# What Should an Antibody Offer an Arginine-Rich Patch?

How does an antibody hold a surface that is crowded with positive charge, yet also offers an isoleucine, tyrosines and exposed backbone? Acids can pair with the arginines, but the greasy spots want snug, uncharged contact, and one loop may have to serve both. That is the problem posed here by a DNA-binding GntR family transcriptional regulator from Streptosporangium.

Every structure and every outcome below is computed, not measured, so whether any of these designs really binds is unknown.

Target sequence: MTIDPTSHEPRYRQLARLLRERIDAGDYRPGQRLPSEERLEQIYGLGRNAVRDALRILKAEGVVRTVTGSGSYVRGRQEVTMVRVTSGAVIATRMPTAEERQALGLDEGVALFVVERPGQEPEVLAGDRTTLIVE

Starting antibody, VH then VL: VH: EVQLVESGGGLVQPGGSLRLSCAASEFTVSNYVMSWVRQAPGKGLEWVSVIFLSGKTSYADSVKGRFTISRDSSKNTLYLQMNSLRAEDTAVYYCARGNDYLAIDYWGQGTLVTVSS VL: DIQMTQPPSPLFASVGDRVTITCRASQSIKDYVAWYQQKPGKAPKLLIYKADDLQSGVPSRFSGSGSETEFTLTISSLQPDDFATYYCQQDSKTPFTFGQGTKVEIK

Computed backbone of the complex, before any changes:
């Protein structure tokens, strides 16, 4: 698959889709470092901003994570915690505070579930490793 | 498994032309950076040409203007058109697939081109 | 063009030796270096890419190091299968030049 300059899809979205498909196919394994931005520009014939925008999409989708000074990495597989939610509970989402991000080891872009149950303290759960089951 | 099979080598006189083919299996040539690398008898490796995913090409100065790299996705084949051949073009020509870091992770077996009167 | 310089051939060694082969670039190329092994009559085989990443299926006795202009391939304990010619290649800018090769021969 290659970038089609005649497509209605912007080039950075095409690159994001191509990289996602390769990650899903196992061409890049969990924890593996992606090629540098410079290398991606060279291989795909794209400008720096297009490459950065494609990587930004993958980061926002939770497919990759970025380590400053080191590059972009395929996000590792996370064990998902099942949390049961029953009638009367209130579920909300929000971004973590800096303290919560550090304490929970949250990557950039990961949101929290906040589960409020009657008579209980709110339960704060990492959005990238929690599945809520409604019963 | 990934395979690259070169063909089209042979004996040709100076000034002649030859087209090398590289049939690929288990991958699509247009999805990878593809190259030609040559090795004169008893000598080291010499990079010849590359075609990037965008279709952009580049050539070693020694072959620029005489050689043309191309690919045909319908036949899953890489080509090297060699014109105005010279004695110094005598070599084994390898078809090469680049990984995403441009290192060559798969090589063909090579095809010998001999340019001699 | 970027020149890649390797030590003169041959390099004599015995089984069990630690062997180091250096490669020097004529200008800074970050970590854009690959190392290849070639035996007579065979196509080259990729050992190392990105200066220090080991290719899948290559024995762990092979390692790469270096950055910018000086790069090293190390064989920690030479095996009989390792007598071959070794090439470095820069893949920073076209033309993607090779070093002239270093042949490792039995002492």
């Amino acid at each position: 698959m290659t970038i089609d300059p005649t497509s209605h899809e912007p080039r950075y979205r095409q690159l994001a889709r191509l990289l996602r498909e390769r990650i899903d196919a196992g061409d890049y394994r969990p924890g593996q470092r992606l090629p540098s931005e410079e290398r991606l520009e060279q291989i795909y014939g794209l400008g720096r901003n297009a490459v950065r925008d494609a990587l930004r999409i993958l980061k926002a989708e939770g497919v990759v994570r970025t380590v400053t000074g080191s590059g972009s990495y395929v996000r590792g597989r996370q064990e998902v915690t099942m949390v049961r939610v029953t009638s009367g509970a209130v579920i909300a989402t929000r971004m973590p505070t800096a303290e919560e991000r550090q304490a929970l080891g949250l990557d950039e872009g990961v949101a929290l579930f906040v589960v409020e149950r009657p008579g209980q303290e709110p339960e704060v759960l990492a959005g990238d490793r929690t599945t809520l089951i409604v019963e | 498994e990934v395979q690259l099979v070169e063909s089209g080598g042979g004996l040709v006189q100076p000034g002649g032309s030859l087209r090398l083919s590289c049939a690929a299996s288990e991958f699509t040539v247009s999805n990878y950076v593809m190259s030609w690398v040559r090795q004169a008898p008893g000598k080291g490796l010499e990079w010849v040409s590359v075609i990037f995913l965008s279709g952009k090409t580049s050539y070693a100065d020694s072959v620029k203007g005489r050689f043309t790299i191309s690919r045909d996705s319908s036949k899953n084949t890489l080509y090297l058109q060699m014109n105005s051949l010279r004695a110094e073009d005598t070599a084994v020509y390898y078809c090469a697939r680049g990984n995403d870091y441009l290192a060559i992770d798969y090589w063909g077996q090579g095809t010998l081109v001999t340019v001699s009167s | 063009d970027i020149q890649m310089t390797q030590p003169p051939s041959p390099l004599f060694a015995s089984v069990g030796d630690r062997v180091t082969i250096t490669c020097r670039a004529s200008q800074s190329i970050k970590d854009y270096v690959a190392w290849y092994q070639q035996k007579p009559g065979k196509a080259p085989k990729l050992l190392i890419y990105k200066a220090d990443d080991l290719q899948s299926g290559v024995p762990s006795r092979f390692s790469g190091s270096g950055s910018e202009t000086e790069f090293t391939l190390t064989i920690s304990s030479l095996q009989p299968d390792d007598f071959a010619t070794y090439y470095c290649q820069q893949d920073s800018k076209t033309p993607f030049t090779f070093g002239q090769g270093t042949k490792v021969e039995i002492k």

Residues are numbered sequentially along each chain, not by an antibody scheme. In the starting model, VH Asp100 pairs with target Arg22, VH Leu53 and Leu102 lie against target Ile43, and VL Asp91 pairs with target Arg39. Each candidate below changes one or two residues of the running best, which at first is the starting antibody.

## 1. VH S30K and VH D100E

Take two changes in VH. S30K is in CDR-H1, where Ser30 only grazes target Thr2. D100E is in CDR-H3, where Asp100 forms a salt bridge with target Arg22 and a hydrogen bond with target Tyr28. Glutamate keeps the charge and adds length. Is that an even trade?

The candidate is predicted to bind more weakly, so the running best stays. Glu100 still pairs with Arg22, but it now also sits near target Asp27, another acid. That repulsion may contribute, although Lys30, which finds no steady partner, came along too.

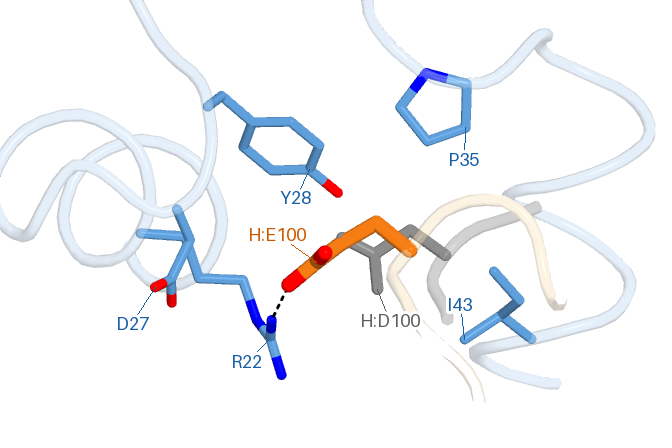
Close-up of VH D100E with target residues Arg22, Asp27, Tyr28, Pro35 and Ile43; the old side chain is gray, the new one orange and the target's residues blue. In every panel, a dashed line is a polar contact in that particular model; the text goes by what most predictions agree on, which may be fewer bonds.

## 2. VH S54Y and VL Y32P

Now one change in each chain. In CDR-H2, S54Y replaces a small serine that lightly meets target Ile43, Tyr44 and Gly45. In CDR-L1, Y32P replaces a tyrosine that hydrogen-bonds with target Ser36 and Glu38 and lies against target Arg39. What do a large ring in one place and a proline in the other do?

Predicted binding is far weaker, and the running best is kept. The model places neither new residue with confidence. Proline cannot supply tyrosine's hydroxyl or ring, which may be part of the loss, but the two changes cannot be separated.

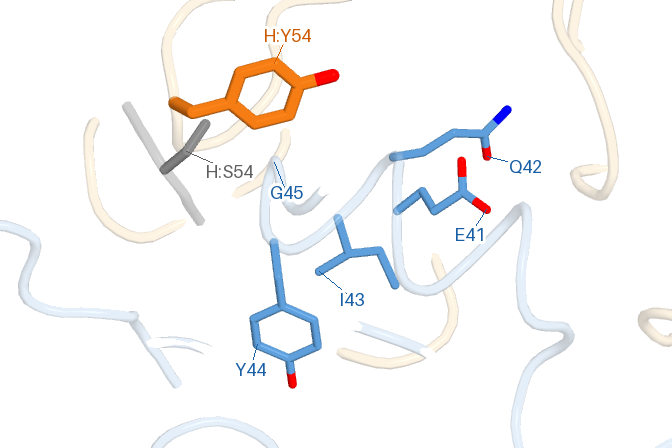
Close-up of VH S54Y with target residues Glu41, Gln42, Ile43, Tyr44 and Gly45.

## 3. VH L53V

Consider a single change in CDR-H2. Leu53 touches target Thr2, Ile43 and Tyr44, and its backbone hydrogen-bonds with the backbone of Ile43. L53V trims the side chain but keeps it greasy. Does the interface miss the lost bulk?

The modelled interface improves, and this candidate becomes the running best. Val53 keeps the backbone pairing and its contacts with Ile43 and Tyr44. Around it, VH Asn31 now reaches Thr2, VH Tyr32 reaches Arg22 and VH Phe52 reaches Ile43. A plausible reading is that the smaller side chain lets its neighbors settle closer.

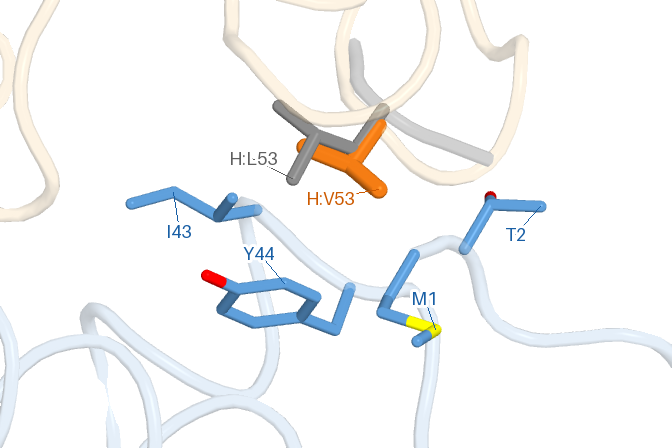
Close-up of VH L53V with target residues Met1, Thr2, Ile43 and Tyr44.

## 4. VH D100K and VL S92D

What if the charge in CDR-H3 is reversed? In the running best, Asp100 pairs with target Arg22, hydrogen-bonds with target Tyr28 and Tyr44, and also touches Pro35. D100K swaps acid for base. Alongside it, S92D in CDR-L3 puts an acid where Ser92 lightly touches target Arg39 and Gln42.

This one is inferior by a wide margin in the predictions, and the running best is unchanged. Lys100 touches only Asp27 and Tyr28, while Asp92 meets Arg39 through its backbone alone. Lysine cannot form a salt bridge with arginine, a likely part of the cost, though the pair was changed together.

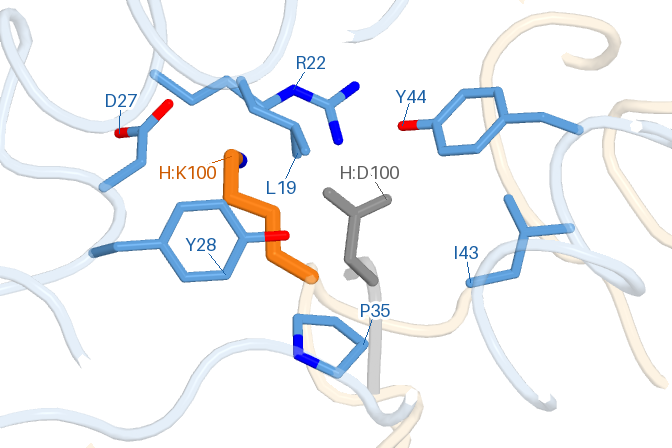
Close-up of VH D100K with target residues Leu19, Arg22, Asp27, Tyr28, Pro35, Ile43 and Tyr44.

## 5. VH V53L and VH D100L

Can grease replace charge? D100L removes the acid that pairs with target Arg22, while V53L restores the original leucine in CDR-H2, where Val53 rests on target Ile43 and Tyr44.

The candidate is expected to reduce affinity greatly, so it is set aside. Leu53 keeps Val53's own contacts, and Leu100 still touches Arg22 and Tyr28, but without a salt bridge or hydrogen bonds. The earlier L53V result suggests that the return to leucine costs something by itself. The loss of charge at position 100 probably adds to it.

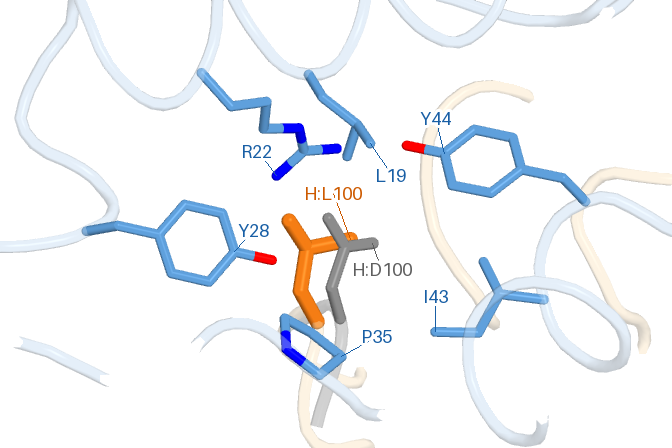
Close-up of VH D100L with target residues Leu19, Arg22, Tyr28, Pro35, Ile43 and Tyr44.

## 6. VH N31L and VH V33Y

Both changes now fall in CDR-H1. The side chain of Asn31 hydrogen-bonds to the backbone of target Met1 and Thr2, while its own backbone bonds with Arg22. Val33 sits against target Ile43. N31L makes the first greasy, and V33Y makes the second large and aromatic. Will the loop adapt?

By the score it is far inferior, and the running best stands. Neither new residue has a trustworthy modelled position. Leucine's side chain cannot hydrogen-bond as asparagine's does, which may matter here, but V33Y could be equally to blame.

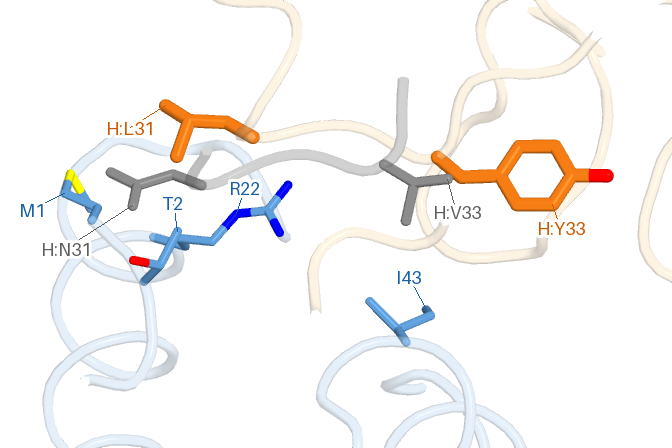
Close-up of VH N31L and V33Y with target residues Met1, Thr2, Arg22 and Ile43.

## 7. VH Y101F and VH L102F

How much is a hydroxyl worth at the tip of CDR-H3? Tyr101 hydrogen-bonds with target Gln32 and the backbone of target Arg33, and touches Tyr28, Leu34 and Pro35. Y101F removes only the hydroxyl. Next to it, L102F enlarges a side chain that lies on target Arg39 and Ile43.

Affinity is predicted to fall sharply, and nothing is carried forward. Phe101 keeps only Leu34 and Pro35, while Phe102 holds its old contacts and adds Gln42. The missing hydrogen bonds are a reasonable suspect, although the larger ring at 102 is not cleared.

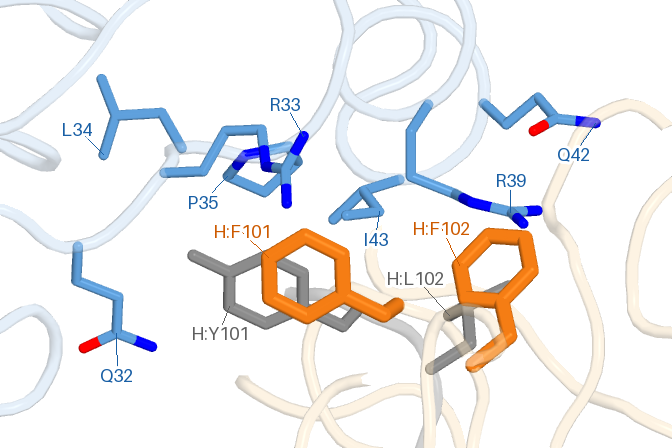
Close-up of VH Y101F and L102F with target residues Gln32, Arg33, Leu34, Pro35, Arg39, Gln42 and Ile43.

## 8. VH V53Y

Back to CDR-H2 with one change. Val53 touches target Ile43 and Tyr44, and its backbone pairs with that of Ile43. Could V53Y, with its broad ring, cover more of the same surface?

The modelled interface deteriorates badly, so valine remains. Tyr53 itself makes the same listed contacts as before. What disappears is nearby: VH Asn31 loses Thr2 and its backbone bond with Arg22, and VH Tyr32 loses Arg22. The ring may simply be too large for this spot.

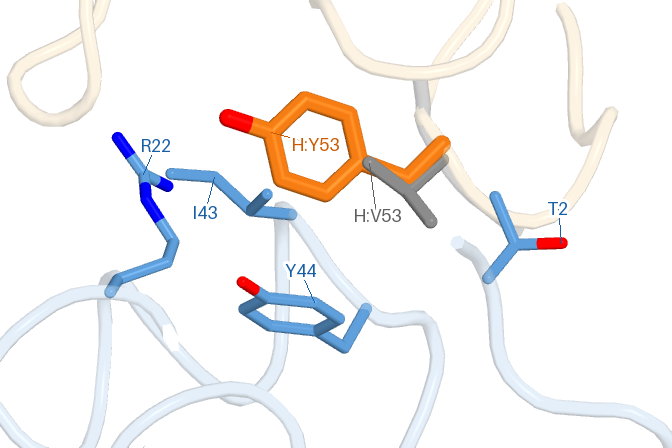
Close-up of VH V53Y with target residues Thr2, Arg22, Ile43 and Tyr44.

## 9. VH F52Y and VH D100G

Here one change adds a polar group and the other removes a whole side chain. In CDR-H2, Phe52 lies on target Gln42 and Ile43, and F52Y gives it a hydroxyl. In CDR-H3, D100G gives up the salt bridge with target Arg22 and the hydrogen bonds with Tyr28 and Tyr44. Which effect wins?

The pair is predicted to bind more tightly than the running best and replaces it. Tyr52 gains a hydrogen bond with Gln42, and Gly100 meets Tyr28 through its backbone. The new bond may help, but the contacts do not explain how losing the salt bridge is tolerated, and neither change can claim the gain alone.

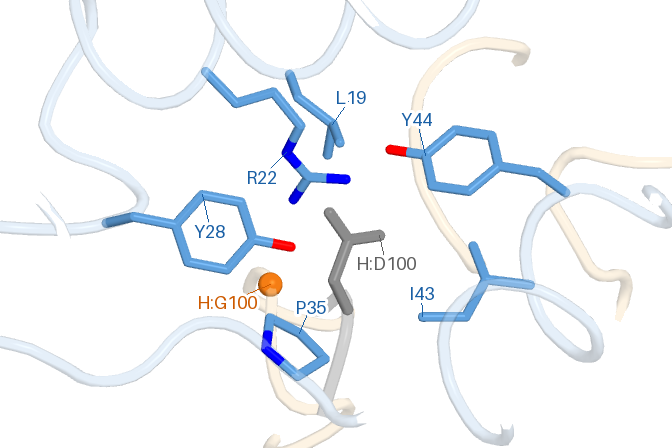
Close-up of VH D100G with target residues Leu19, Arg22, Tyr28, Pro35, Ile43 and Tyr44.

## 10. VH S54T and VH G100N

Do two modest enlargements matter? Ser54 in CDR-H2 pairs backbone to backbone with target Ile43 and touches Tyr44; S54T adds a methyl group. Gly100 in CDR-H3 hydrogen-bonds with target Tyr28 through its backbone; G100N adds a polar side chain.

The expected affinity drops heavily, leaving the running best in place. Neither Thr54 nor Asn100 is confidently placed. Added bulk at two tight points is one possible cause, but the model does not show which change hurts.

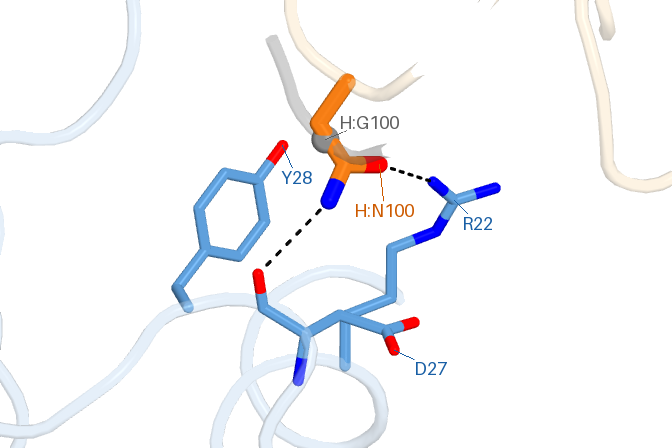
Close-up of VH G100N with target residues Arg22, Asp27 and Tyr28.

## 11. VH G100R

What if position 100 receives a long side chain that can make many bonds? G100R is the only change, replacing a glycine whose backbone hydrogen-bonds with target Tyr28.

Predicted binding is much weaker, and glycine stays. Yet Arg100 hydrogen-bonds with target Gln32 and the backbone of Asp27, and touches Tyr28 and Pro35. Meanwhile, VH Tyr101 loses Tyr28 and VL Tyr49 loses its hydrogen bond with Gln32. The large side chain probably disturbs its neighbors more than its own bonds repay.

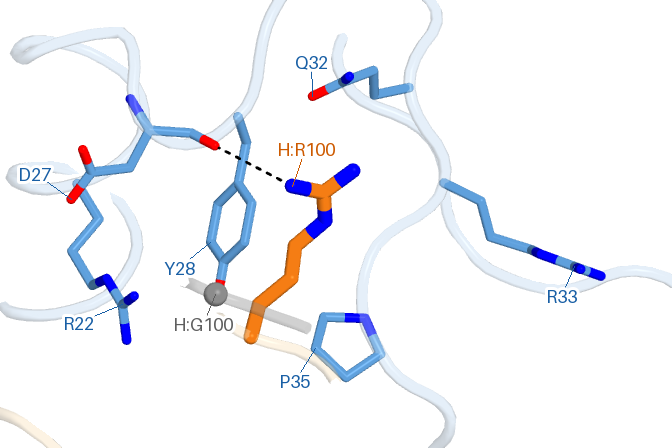
Close-up of VH G100R with target residues Arg22, Asp27, Tyr28, Gln32, Arg33 and Pro35.

## 12. VH Y52F and VL D91T

Each chain now gives up a polar contact. Y52F removes the hydroxyl that bonds with target Gln42. In CDR-L3, D91T removes the acid that forms a salt bridge with target Arg39. Can the remaining contacts carry the load?

The candidate is far inferior in the predictions, and the running best holds. Phe52 still covers Gln42 and Ile43, and Thr91 still bonds with Arg39 through its backbone. Losing a negative charge beside an arginine is a likely part of the damage, with Y52F as a possible partner.

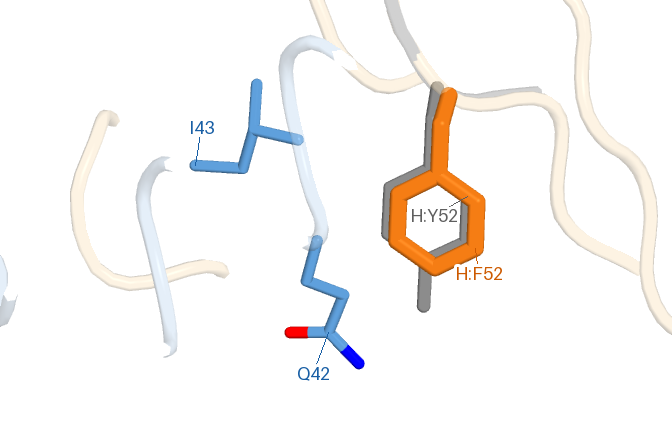
Close-up of VH Y52F with target residues Gln42 and Ile43.

## 13. VH Y52F and VL D91A

Suppose Y52F is paired with D91A instead. The same hydrogen bond with target Gln42 and the same salt bridge with target Arg39 are at stake, but position 91 now receives a smaller, nonpolar residue. Is the result the same?

The change is expected to reduce affinity, though not as drastically as the threonine version, and the running best is retained. Ala91 keeps the backbone bond with Arg39. Loss of the acid's charge again fits the direction. Since Y52F is common to both, the difference comes from threonine versus alanine, and the contacts do not show why.

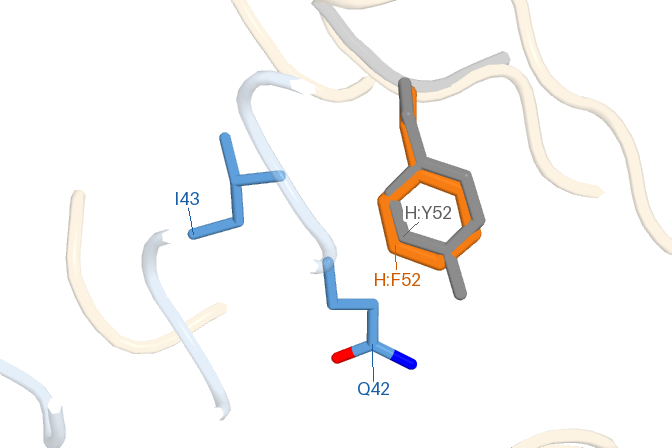
Close-up of VH Y52F, here paired with VL D91A, with target residues Gln42 and Ile43.

## 14. VH N31S and VH S54G

Finally, two side chains shrink. In CDR-H1, Asn31 touches target Met1, its side chain bonds to the backbone of Thr2, and its backbone bonds with Arg22. In CDR-H2, Ser54 touches Tyr44 and pairs with the backbone of Ile43. Do N31S and S54G give away too much?

The modelled interface improves, and this candidate becomes the running best. Ser31 now hydrogen-bonds to the backbone of Met1 and keeps the bond with Arg22, while Gly54 keeps the backbone pairing. Perhaps less bulk suits this close approach, but the two changes share the credit.

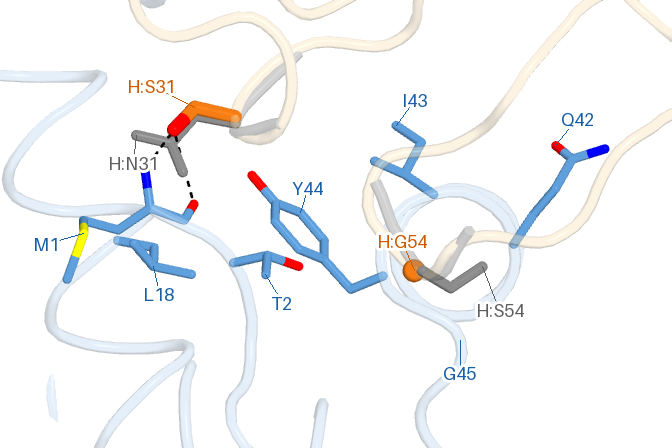
Close-up of VH N31S and S54G with target residues Met1, Thr2, Leu18, Gln42, Ile43, Tyr44 and Gly45.

## What this target wants from a binder

The last candidate is the overall best, predicted to be far superior to the starting antibody. It carries N31S, F52Y, L53V, S54G and D100G, all in VH.

Final antibody, VH then VL: VH: EVQLVESGGGLVQPGGSLRLSCAASEFTVSSYVMSWVRQAPGKGLEWVSVIYVGGKTSYADSVKGRFTISRDSSKNTLYLQMNSLRAEDTAVYYCARGNGYLAIDYWGQGTLVTVSS VL: DIQMTQPPSPLFASVGDRVTITCRASQSIKDYVAWYQQKPGKAPKLLIYKADDLQSGVPSRFSGSGSETEFTLTISSLQPDDFATYYCQQDSKTPFTFGQGTKVEIK

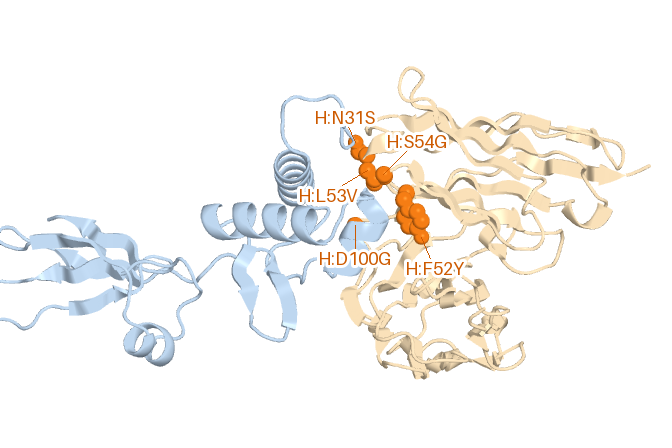
The whole final complex, with the target pale blue, the antibody pale orange, and the side chains that differ from the start shown as orange spheres.

What, then, do the predictions favor? Around target Ile43, they favor a compact, greasy VH residue 53: valine beats leucine in a clean comparison, and tyrosine fails badly. At VH 54 they lean toward the smallest residue, since glycine appears in a gain and tyrosine and threonine in large losses, always with a partner change. At VH 31, a small polar residue that bonds to the target's first backbone positions looks better than leucine, with the same caution.

VH 52 appears to suit tyrosine, which can both cover Ile43 and bond with Gln42. VH Tyr101 seems worth keeping for its hydroxyl, and VL Asp91 for its charge against Arg39, though no candidate tests any of these three alone.

VH 100 is the subtlest. While aspartate sits there, glutamate, lysine and leucine all appear in losing candidates. Glycine then arrives in a winning pair, after which arginine alone fails badly and asparagine fails in company. The predictions favor glycine in the final setting and warn against long side chains there, even ones that make new bonds. The broader lesson is to match charge where an arginine is within reach, stay small where the backbones meet, and not judge a change by its own contacts alone.